A phenylalanine on a loop near the N-terminus was the landmark of this site on the target, a DUF3077 domain-containing protein from Pseudomonas. Beside it lay a largely hydrophobic helical surface, with two arginines on nearby strands.

Target sequence: MSHQVNKFSLTSYVEAFFPSNFEVMLERSETNPDDRILTVCDVITDRTTSYEGPLLAILDICSMGAIAADLCNELCGHAATRRVEISKLRKWS

Starting 92-residue minibinder: SRFYKGLSSEDANALANALAPLTKKQADYVTAIEDGESKAVIQKTKKNALDKVDDYKRVYAKVEKKNGGRLSADLIRAYRILLPFEQQIKAA

The predicted pose of the binder on its target:
Amino acid sequence: MSHQVNKFSLTSYVEAFFPSNFEVMLERSETNPDDRILTVCDVITDRTTSYEGPLLAILDICSMGAIAADLCNELCGHAATRRVEISKLRKWS
Amino acid sequence: SRFYKGLSSEDANALANALAPLTKKQADYVTAIEDGESKAVIQKTKKNALDKVDDYKRVYAKVEKKNGGRLSADLIRAYRILLPFEQQIKAA
């Protein structure tokens, strides 16, 4: 097994943008080598979403911060969006 | 953007202008790792990225002091992410 003990981990870097109840996976896009596919799973609800975009967007601390906020809102907001017509009390997590 | 809420245009531009080259050097390093480049290329890109981290820190510190620590929560959290990046690549 080839083992790079001290190698930088982009996944570990990206994990820092998410609350601990989210599992993060990163992979290179098969069709665009400059792109990454970020998959996020809320381990409490088993809901999953993804973002595909350029490596520069993922490394930019401000862009990645916004992406993470959007993905977190999507996982919670998807449920909130379905219930928006029923109740406005459940919103954010 | 919401990261620069409450900052003058001068301060927001200073942060953005320091961030863009940092992000580019981070990408060069990450790409070198992923592509299995030589140790020399990996070390060169690592040094270039660390130099830009230092530059960004200096700009951030000046803006923070000028504004009495009153930066957006989003910007503060984003800045804290640079510390793990810096520590991880220094150890690599």

All structures and binding effects here were computed, and would need confirming by experiment. Each trial made one swap in the binder and was compared with the incumbent, the best design up to that point.

With F3Y, predicted binding was essentially unchanged. The binder's loop residue F3 had rested against target C62 and G65. Tyrosine stayed on C62 and hydrogen-bonded to the backbones of C62 and A66, but no longer packed against G65. Burying a hydroxyl costs it its water, which may have offset the new bonds.

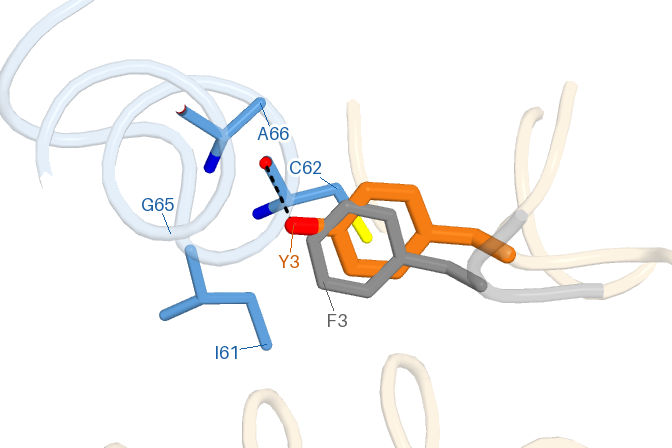
F3Y near target I61, C62, G65 and A66, with the old side chain gray, the new one orange and target residues blue. These views use one predicted model apiece and draw its polar contacts as dashes; a bond that most other predictions lack is treated as absent in the text.

As for K24Y, modelled binding was about the same. The lysine, on the binder's first helix, had only grazed target L56, whereas tyrosine lay against it. That extra contact apparently counted for little.

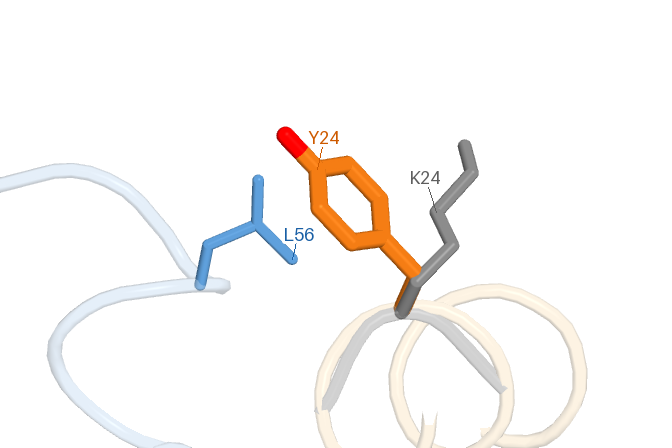
K24Y beside target L56.

With L19V applied, expected binding was reduced. Leucine had reached from the first helix to target D60, I61 and C62. The shorter valine lost I61 and just brushed the other two, suggesting that this patch needed leucine's reach.

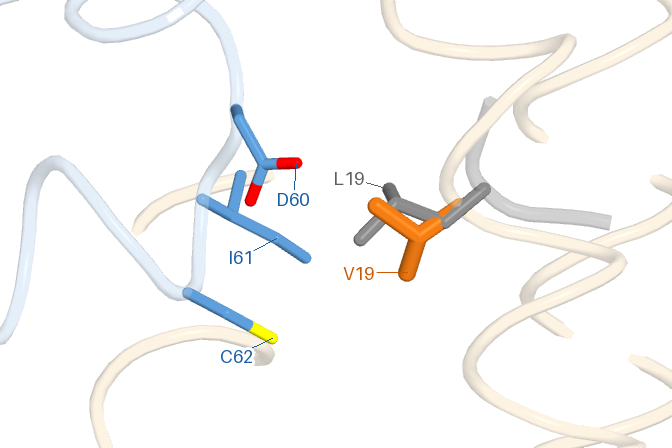
L19V with target D60, I61 and C62.

L19R was predicted to disfavor binding. Arginine packed against target D60 and C62 and formed a salt bridge with D60, to which binder T23 also gained a hydrogen bond. Like valine, however, it lost I61. I took this to mean that polar gains could not replace leucine's hydrophobic fit.

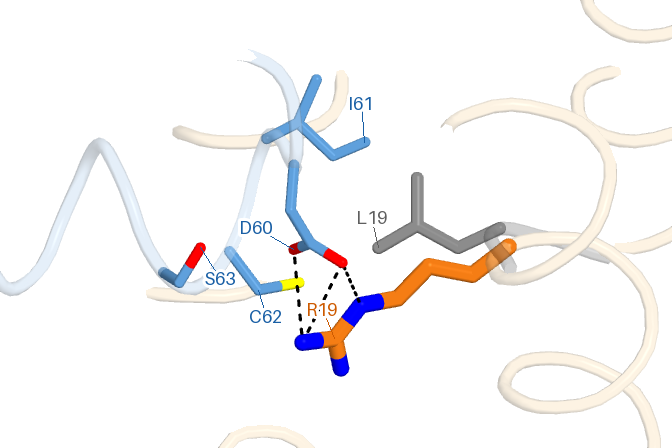
L19R with target D60, I61, C62 and S63.

E34W weakened predicted binding. The glutamate, also on the first helix, had formed salt bridges with target R28 and R36. Tryptophan lay across both arginines as well as L10 and E27, but brought no charge. Pairing with the arginines seemed to be worth more than covering them.

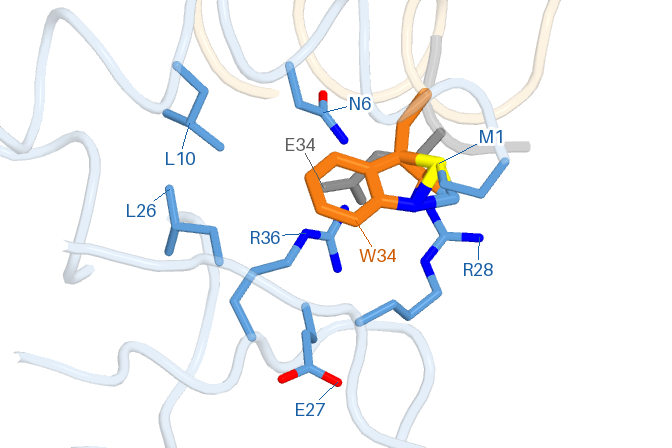
E34W among target M1, N6, L10, L26, E27, R28 and R36.

For A91Q, the computed binding hardly moved. At this position near the end of the binder's third helix, alanine and glutamine both merely skimmed target N6. The longer, polar side chain found no firm partner.

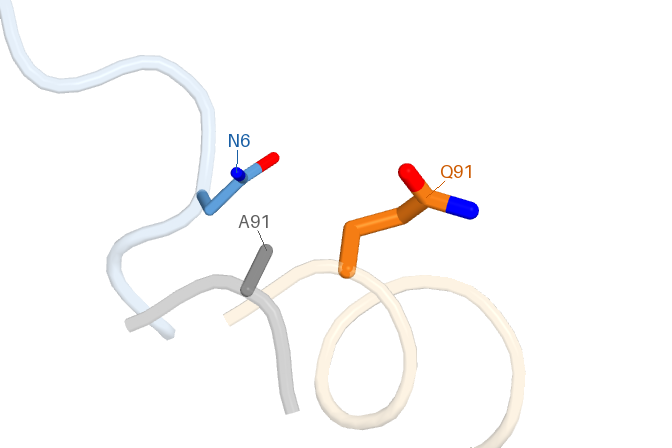
A91Q beside target N6.

With I81V in place, binding was predicted to be enhanced, and this design became the incumbent. Isoleucine on the third helix had packed against target A16 and F17. Valine kept both and added Y13, while binder F3 picked up target A66. Perhaps shedding a methyl group let the helix settle more comfortably against the aromatic rings.

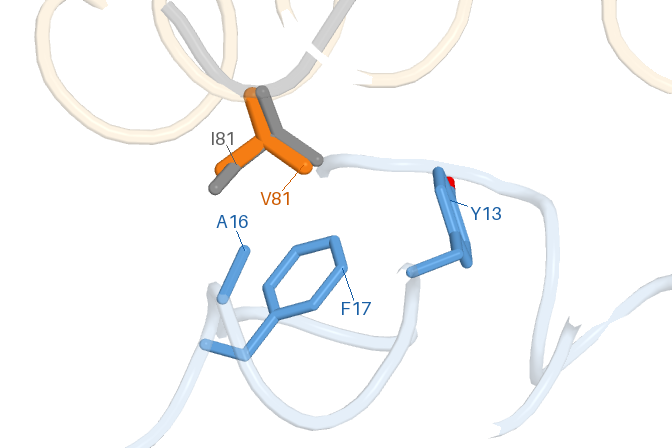
I81V with target Y13, A16 and F17.

A78L, made on the I81V design, worked against binding in the model. The alanine, about a turn earlier on the same helix, had sat against target I61. Leucine touched C62 as well, but binder L19 lost its contact with target D60. The larger side chain probably crowded a spot that L19 already served.

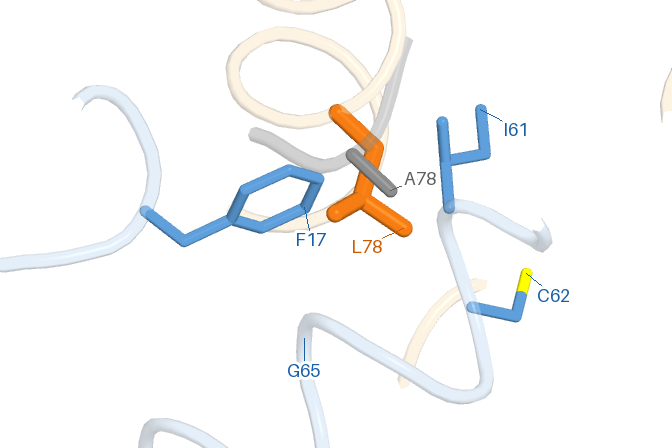
A78L with target F17, I61, C62 and G65.

Q88F left predicted binding much weaker. The glutamine, on the third helix, had packed against target F8, the landmark phenylalanine, and hydrogen-bonded to the backbone of S9. The new ring kept the F8 contact without the bond, and binder F3 slipped off target A66. Either the missing bond or the added bulk could have been responsible.

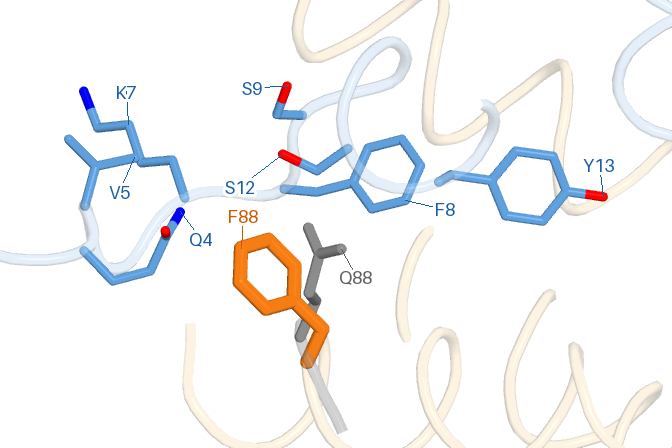
Q88F among target Q4, V5, K7, F8, S9, S12 and Y13.

As for Q88S, binding was computed to be largely unaffected. Serine also gave up the bond to target S9 and made only glancing contact with F8. The bond therefore looked dispensable, and phenylalanine's trouble more likely came from fitting a rigid, nonpolar ring against this loop.

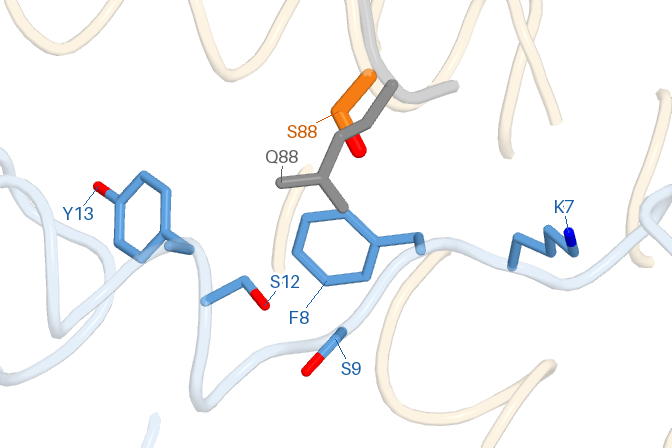
Q88S with target K7, F8, S9, S12 and Y13.

With Y29F, expected binding was enhanced, and the incumbent now carried Y29F+I81V. Both rings packed from the first helix against target F8. Elsewhere, binder E34 gained packing against target R28 and binder F85 reached target L59, while binder I89 let go of F8. Removing the hydroxyl may have suited the hydrophobic surroundings and let neighboring side chains resettle.

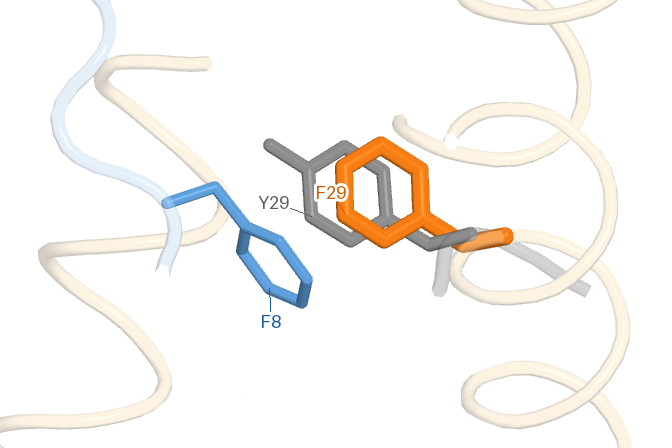
Y29F beside target F8.

F85I was unfavorable for predicted binding. From the third helix, the phenylalanine had spanned target F8, Y13 and L59. Isoleucine kept Y13 and found F17, but left F8 and L59. Binder Q88 gained backbone hydrogen bonds to target S12 and Y13, yet binder F3, E34 and V81 lost packing against target G65, R28 and Y13, respectively. The broad ring seemed to have helped seat the whole interface.

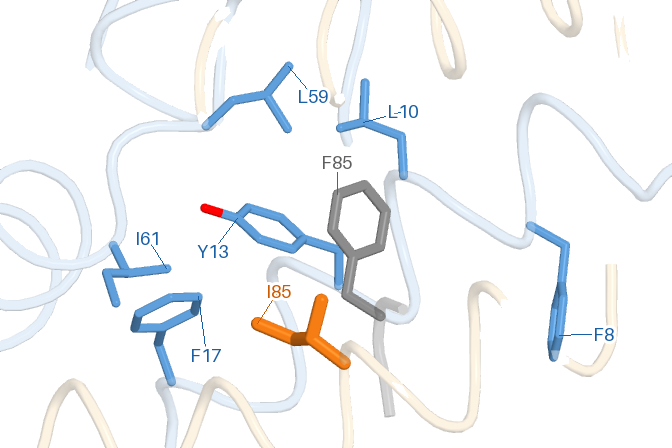
F85I among target F8, L10, Y13, F17, L59 and I61.

Q88E left modelled binding roughly level with the incumbent's. Glutamine had by now been packing against target S9 and bonding to its backbone. Glutamate lost that bond and only brushed F8 and S9. As with serine, a loosely engaged polar residue appeared sufficient.

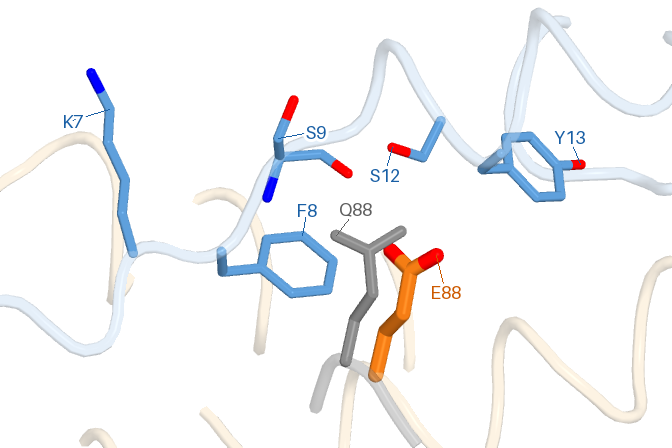
Q88E with target K7, F8, S9, S12 and Y13.

With A78R, predicted binding suffered badly. Where alanine had touched only target I61, arginine also reached F17 and G65 and hydrogen-bonded to the I61 backbone. But binder F3 lost target G65, and binder L19 lost target C62. Both enlargements at this position had thus disturbed L19, which suggested crowding, here perhaps compounded by a charge in nonpolar surroundings.

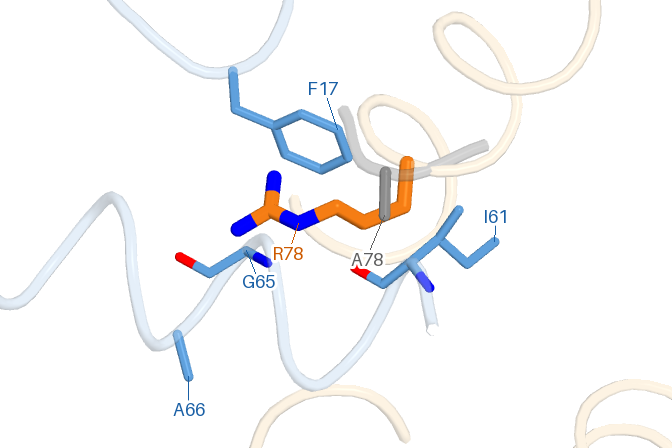
A78R with target F17, I61, G65 and A66.

With R2E applied, expected binding was more or less maintained. In the incumbent, this loop arginine only skirted target A69 and D70, and glutamate made no lasting contact. Binder F3 and L19 lost target G65 and C62, just as with A78R, so those losses alone probably did not explain that swap's large penalty.

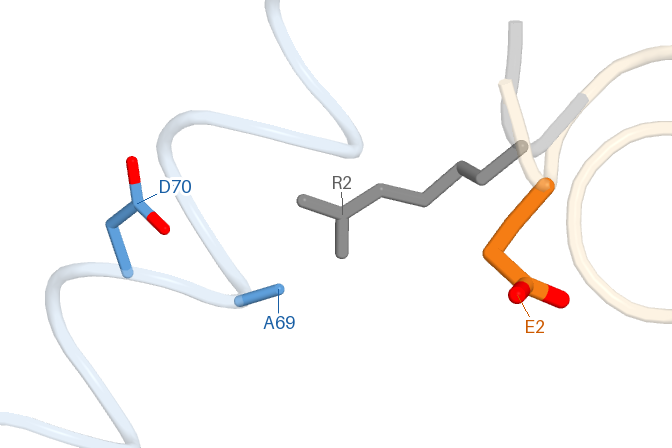
R2E near target A69 and D70.

V81I had a roughly neutral influence on predicted binding, and the incumbent kept its valine. Both side chains packed against target Y13, A16 and F17. The original isoleucine had missed Y13, so with F29 present the choice may have mattered less, although the contacts did not show why. Valine's earlier advantage was not one I would generalize.

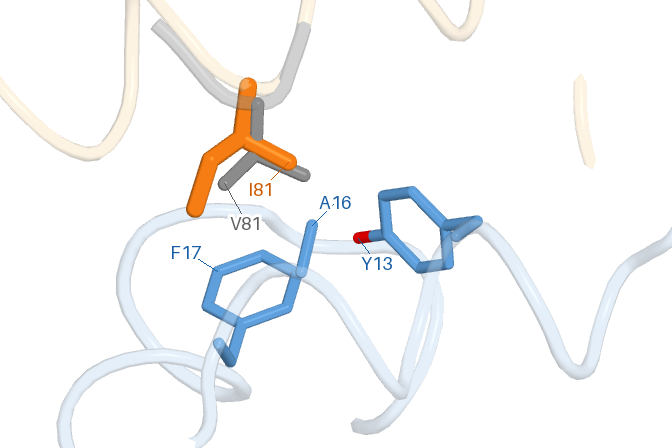
V81I with target Y13, A16 and F17.

The best design overall was Y29F+I81V. It was predicted to bind far better than the starting design, and its interface was modelled with confidence.

Final sequence: SRFYKGLSSEDANALANALAPLTKKQADFVTAIEDGESKAVIQKTKKNALDKVDDYKRVYAKVEKKNGGRLSADLIRAYRVLLPFEQQIKAA

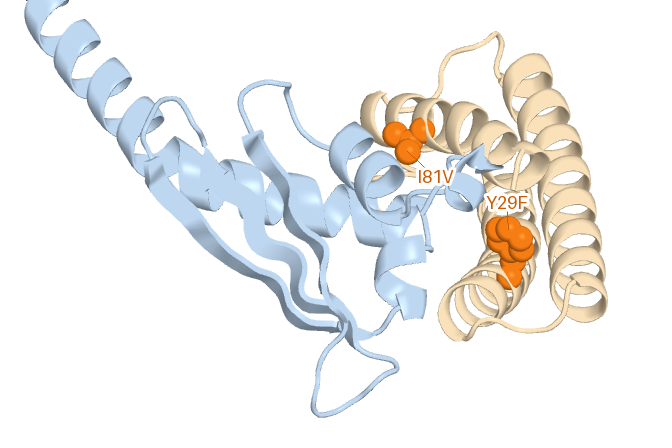
The whole final complex, with the target pale blue, the binder pale orange and the side chains changed from the start as orange spheres.

For this target, the predictions favored a close-fitting hydrophobic interface with an acidic flank. In the binder, that meant phenylalanine at 29 against target F8, phenylalanine at 85 across F8, Y13 and L59, and valine or, alongside F29, isoleucine at 81 against Y13, A16 and F17. They favored leucine at 19 and a small alanine at 78, both meeting target I61, and glutamate at 34 to pair with target R28 and R36. Position 3 accepted either phenylalanine or tyrosine. Binder T23, V30, D35 and Y56 also held interface contacts but were never varied.

Positions 2, 24 and 91 tolerated the swaps tried, and 88 tolerated polar side chains. The predictions argued against bulk at 78, an aromatic ring at 88, shortening or charging L19, giving up the ring of F85, and trading the charge of E34 for more surface contact.